Researcher: The target is a BC1872 family protein from Cytobacillus.

Target sequence: MEVYEINRLVGEKVLQWEWRESLDSWVSKIGEGHVYVVADHTFSPATKVQDAWVVVNKLNEMGFRTLIKTCGKHTKGVIEGTAQEGDWLVNTMNENLDFKVTYPVYAKSAPLAICLSALKAVGCELSA

Starting binder: SEEEREERRRRQKKILLNIMTMFGYPEKDLEEAVRAYKRKDKKKLKEIVRAVIPKVREALAKATDKRERAAARAAIRLLRRILREIGED

Modeller: All structures and effects on binding here are computed, not measured.

Researcher: Does mutating the binder's glutamate 27 to tyrosine and glutamate 31 to histidine tighten binding?

Modeller: No, predicted binding is far weaker. Glu27 forms a salt bridge with target Arg20, and Glu31 hydrogen-bonds to target Ser22. With both replaced, no reliable pose emerges, perhaps because the rings cannot reproduce those polar contacts.

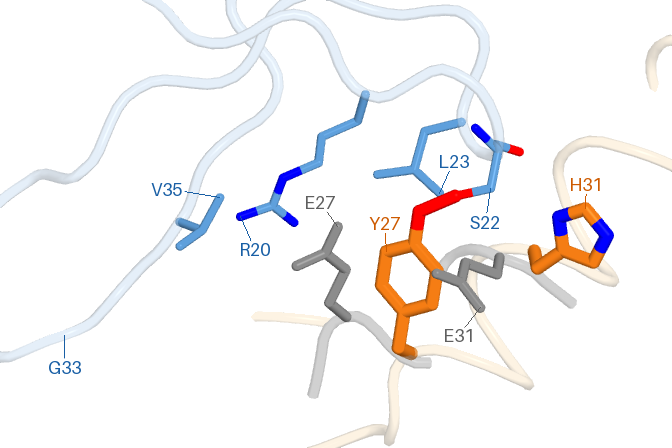
Glutamate 27 to tyrosine and glutamate 31 to histidine near target Arg20 and Ser22, with old side chains gray, new ones orange and target residues blue. These views use one predicted model apiece and draw its polar contacts as dashes; the text counts only contacts that most of the models share.

Researcher: Does valine 34 to tryptophan favour binding or disfavour it?

Modeller: It strongly disfavours it in the prediction. Val34, on the binder's second helix, rests against target Leu23. Tryptophan leaves the placement uncertain and is probably too bulky there.

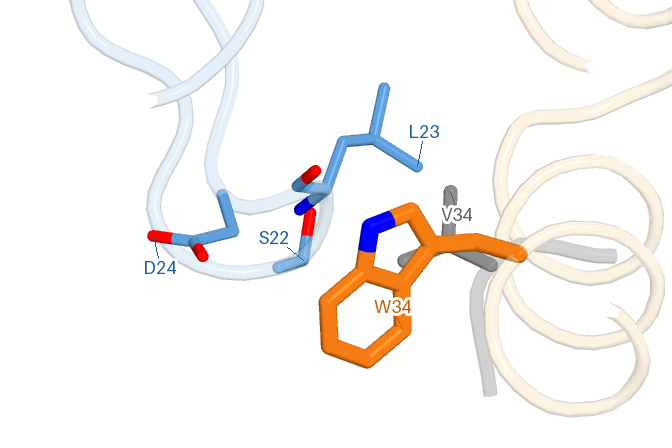
Valine 34 to tryptophan beside target Leu23.

Researcher: Were the binder to carry lysine 14 to phenylalanine and methionine 22 to leucine, how would it fare?

Modeller: Likely better, and this becomes the running best. On the first helix, Lys14 only grazes target Val37 and Val38, whereas Phe14 packs against both and Ala39, plausibly burying nonpolar surface. Leu22 loses methionine's faint touch on target Tyr36, and binder Arg10 loses its salt bridge to target Asp40. Neither mutation can take sole credit.

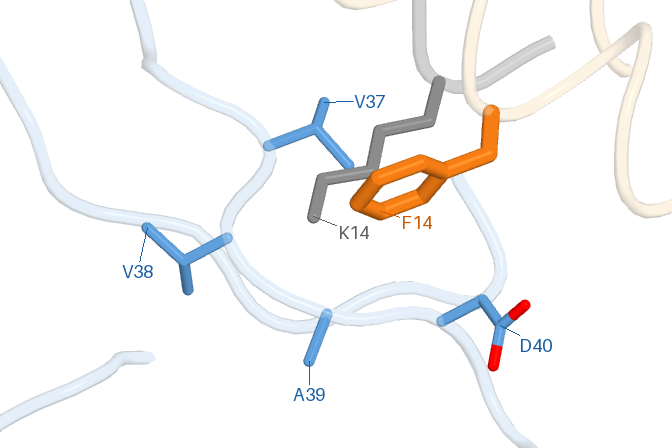
Lysine 14 to phenylalanine beside target Val37, Val38 and Ala39.

Researcher: Do asparagine 18 to proline and proline 26 to serine do anything to binding?

Modeller: Yes, they are predicted to weaken it. Pro18 trades a light touch on target Val37 for packing against Tyr36, while loop position 26 stays peripheral. Proline may distort the first helix.

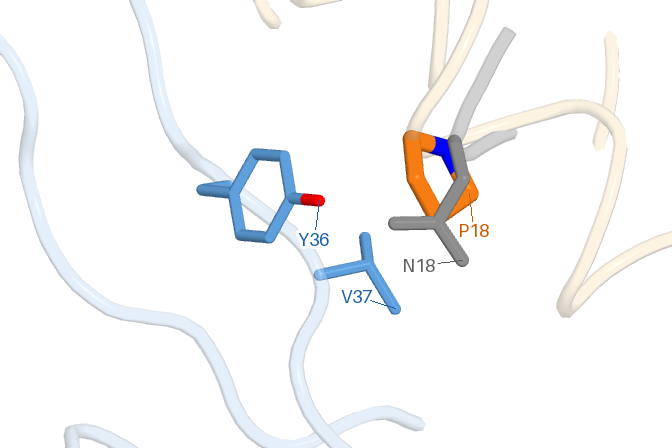
Asparagine 18 to proline beside target Tyr36 and Val37.

Researcher: With asparagine 18 to leucine, threonine 21 to serine and glutamate 31 to glutamine, is binding tighter?

Modeller: Yes, as modelled, and all three carry forward. Thr21 hydrogen-bonds to the target backbone at Val35; Ser21 bonds at Val37 instead and packs there too, perhaps fitting this strand better. Leu18 and Gln31 keep their predecessors' contacts, and binder Lys13 gains a salt bridge to target Asp24.

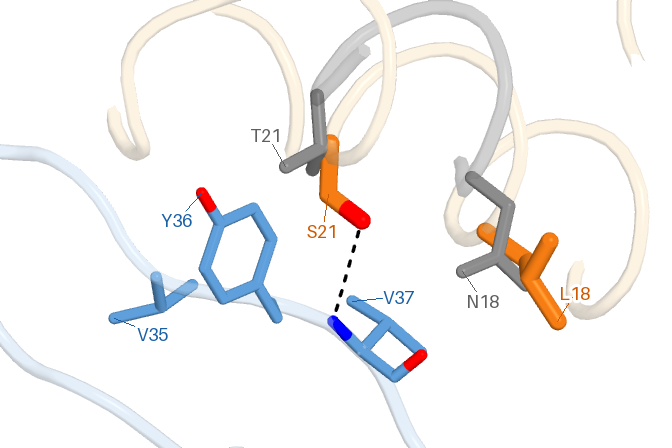
Threonine 21 to serine and asparagine 18 to leucine along target Val35 to Val37.

Researcher: Do arginine 10 to glutamine, tyrosine 25 to leucine and glutamate 27 to aspartate favour binding?

Modeller: They disfavour it in the prediction. Gln10 packs against target His41, but Leu25 loses a faint contact with target His34. Asp27 keeps the bridge to target Arg20 without the packing or the backbone hydrogen bond to Gly33. Its shorter reach may shift the second helix, where Gln31 also loses contacts.

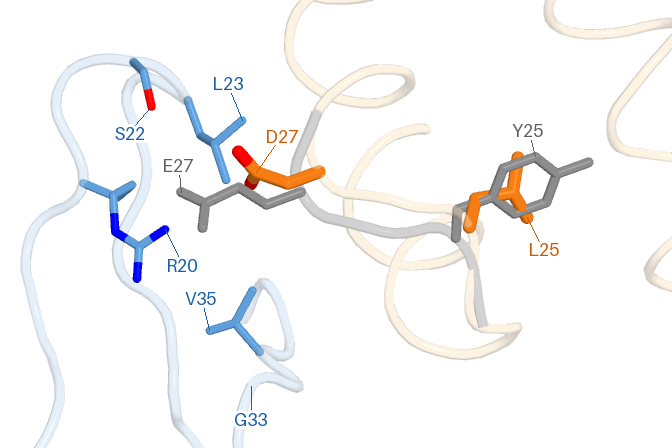
Glutamate 27 to aspartate and tyrosine 25 to leucine, with target Arg20 and Gly33.

Researcher: How would the binder fare with valine 34 to alanine?

Modeller: Likely better, making it the running best. Alanine still meets target Leu23, and binder Leu17 now joins it, while binder Arg10 reaches target Asp24 and His41. A smaller side chain may let the helices settle closer, which fits the tryptophan result.

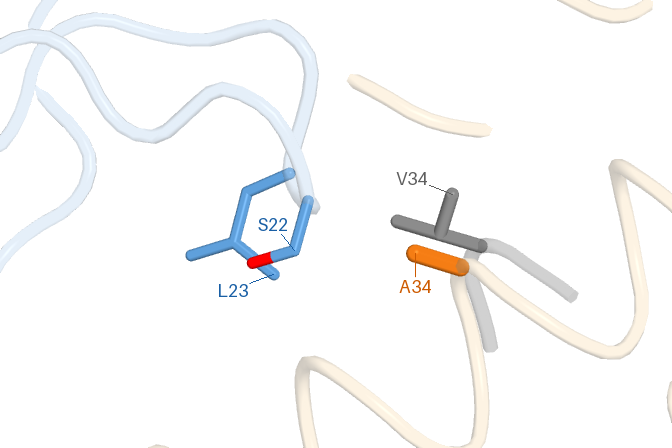
Valine 34 to alanine beside target Ser22 and Leu23.

Researcher: Do leucine 17 to methionine, glutamate 27 to arginine and leucine 30 to isoleucine affect binding at all?

Modeller: Yes, computed binding weakens sharply, with no dependable pose. Both leucines pack against target Leu23, so reshaping them may spoil the fit, and Arg27 could repel target Arg20.

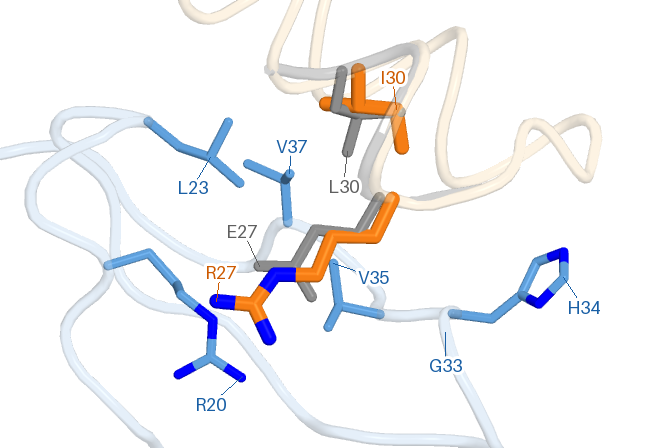
Glutamate 27 to arginine and leucine 30 to isoleucine, overlaid on the earlier pose near target Arg20 and Leu23.

Researcher: Does a variant with phenylalanine 14 to lysine, tyrosine 25 to histidine and leucine 30 to methionine bind more tightly?

Modeller: No, predicted binding is much weaker. Phe14 covers target Val37 through Asp40, whereas lysine merely brushes Asp40. His25 remains marginal and Met30 still meets target Leu23, so the lost ring is the likeliest cause, though it isn't isolated.

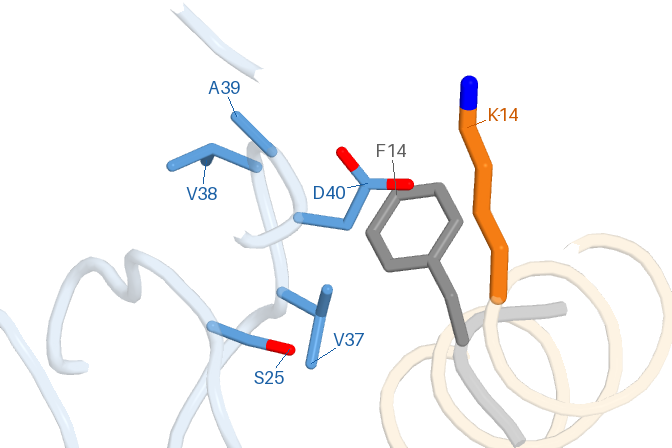
Phenylalanine 14 to lysine beside target Val37 through Asp40.

Researcher: Do serine 21 to threonine and glutamate 58 to arginine favour binding or disfavour it?

Modeller: They heavily disfavour modelled binding. Thr21 keeps its packing but loses the hydrogen bond to target Val37's backbone, possibly because the added methyl reorients the hydroxyl. Position 58, on the third helix, makes no lasting target contact either way, though an indirect effect is possible.

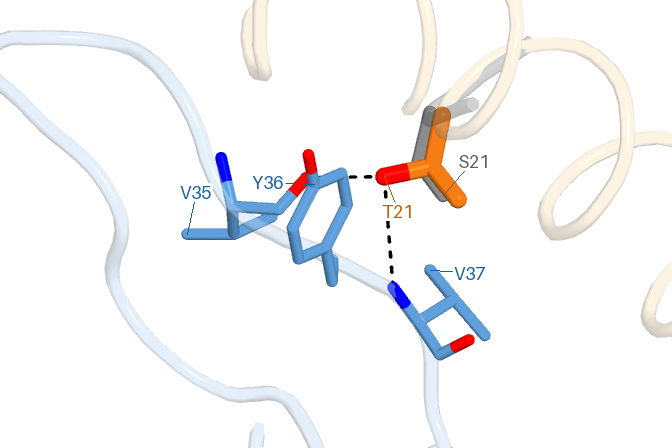
Serine 21 to threonine beside target Tyr36 and Val37.

Researcher: Were it to carry leucine 18 to methionine, serine 21 to asparagine and tyrosine 25 to glutamate, how would it compare?

Modeller: Likely far worse than the running best. Leu18 and Ser21 both sit against target Val37, and Tyr25 skims target His34. Asparagine may not fit serine's space, but the variant has no trustworthy pose to confirm that.

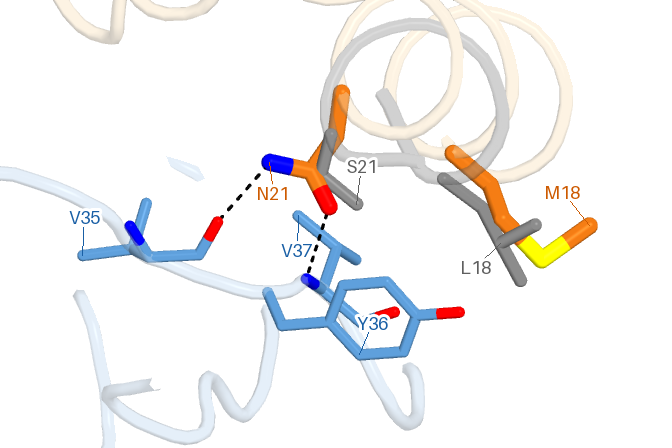
Serine 21 to asparagine and leucine 18 to methionine near target Val35 to Val37.

Researcher: Does leucine 30 to aspartate do anything?

Modeller: Yes, it greatly weakens predicted binding and leaves the pose unresolved. Leu30 packs against target Leu23, and burying a carboxylate against that hydrophobic side chain is probably costly.

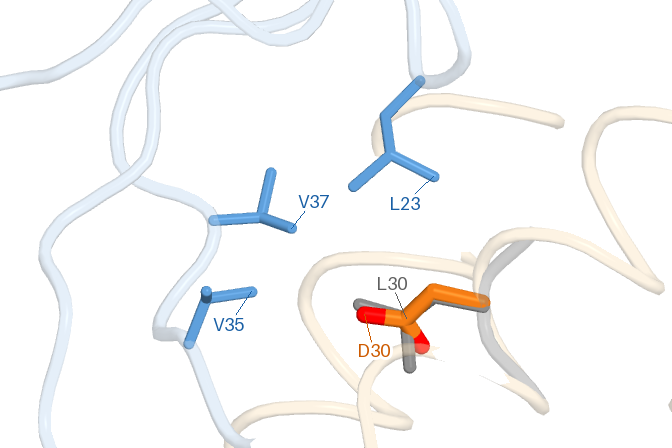
Leucine 30 to aspartate, overlaid on the earlier pose near target Leu23, Val35 and Val37.

Researcher: Is binding tighter with leucine 22 to valine and glutamate 27 to arginine?

Modeller: No, it is expected to be far weaker, with no convincing complex. In the running best, Leu22 lies against target Tyr36, which valine may not reach. Arg27 again replaces the partner of target Arg20 with a like charge, although neither round isolates it.

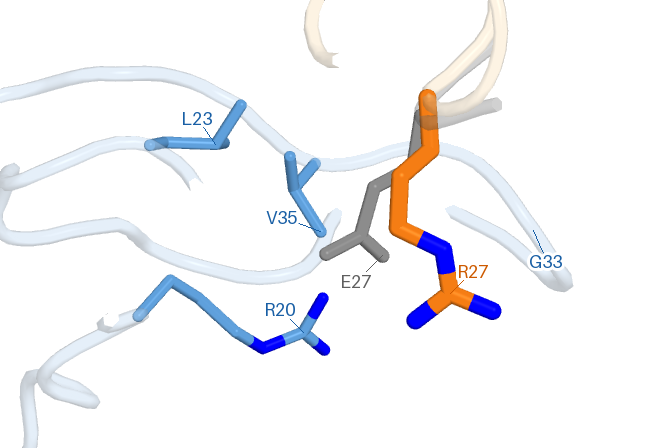
Glutamate 27 to arginine near target Arg20 and Gly33.

Researcher: Does glutamate 27 to phenylalanine alone favour binding?

Modeller: It disfavours it in the prediction. The ring packs against target Arg20 and Leu23, and the backbone bond to Gly33 survives, but the salt bridge is gone. Packing apparently doesn't make up for the charge pair.

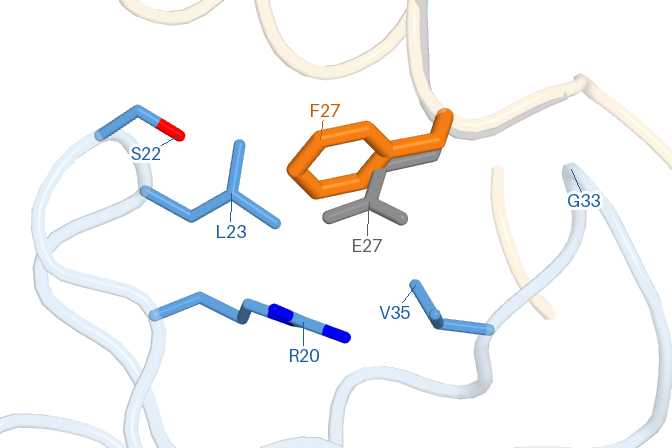
Glutamate 27 to phenylalanine beside target Arg20 and Leu23.

Researcher: How would proline 26 to leucine with glutamine 31 to tyrosine fare?

Modeller: Likely much worse. Pro26 rests on target His34 and Gln31 on target Leu23, while the variant cannot be placed reliably. A looser loop or crowding by tyrosine could be responsible.

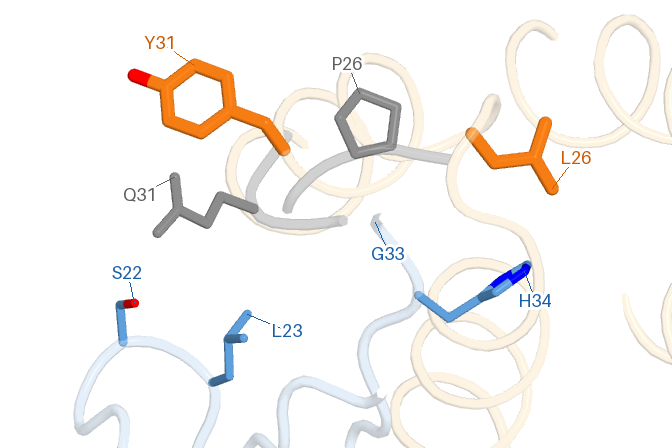
Glutamine 31 to tyrosine and proline 26 to leucine near target Leu23 and His34.

Researcher: Does arginine 10 to glutamine by itself do anything?

Modeller: Not really; it is predicted to be neutral, and arginine stays. Its salt bridge to target Asp24 and hydrogen bond to His41 give way to glancing contacts, so these bonds seem to add little.

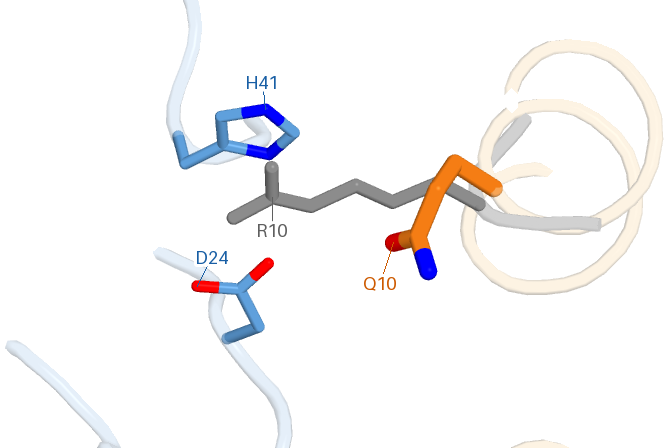
Arginine 10 to glutamine beside target Asp24 and His41.

Researcher: Does proline 26 to threonine tighten binding?

Modeller: No, computed binding is essentially unchanged, and proline stays. Threonine also packs against target His34, suggesting the loop doesn't require proline's rigidity.

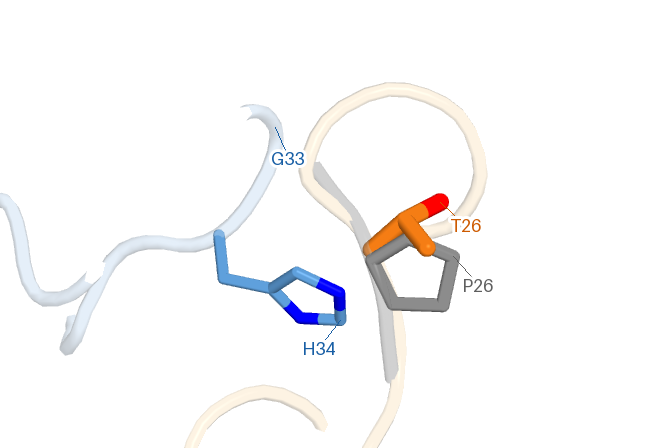
Proline 26 to threonine beside target Gly33 and His34.

Researcher: Which design is best overall?

Modeller: The one with Phe14, Leu18, Ser21, Leu22, Gln31 and Ala34. It is predicted to bind far better than the start, with a confidently modelled interface.

Final binder: SEEEREERRRRQKFILLLIMSLFGYPEKDLQEAARAYKRKDKKKLKEIVRAVIPKVREALAKATDKRERAAARAAIRLLRRILREIGED

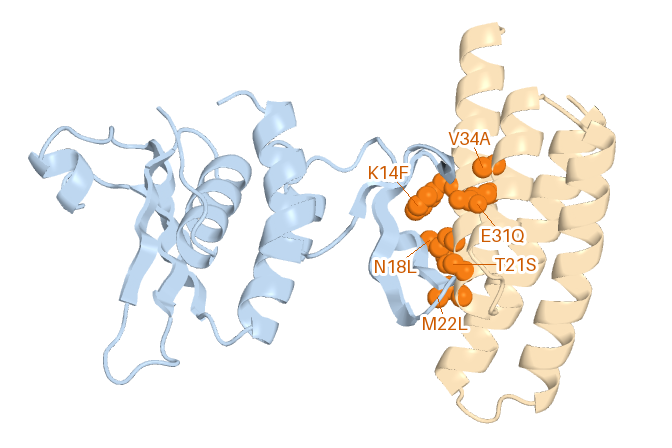
The final complex, with the target pale blue, the binder pale orange and the mutated side chains as orange spheres.

Researcher: What does this target want from a binder?

Modeller: The predictions favour nonpolar cover for target Leu23, from binder Leu17, Leu30 and a small residue at 34, plus glutamate at 27 facing target Arg20. Along the target strand from His34 to Ala39, they favour an aromatic ring at binder position 14 and serine at 21 bonding to the backbone, with leucines at 18 and 22 alongside, though that evidence comes from combined mutations. Binder positions 10 and 26 tolerate glutamine and threonine respectively.

They argue against bulk at 34, a negative charge at 30 and replacing Glu27, and less directly against proline at 18, larger residues at 21 and rings at 31.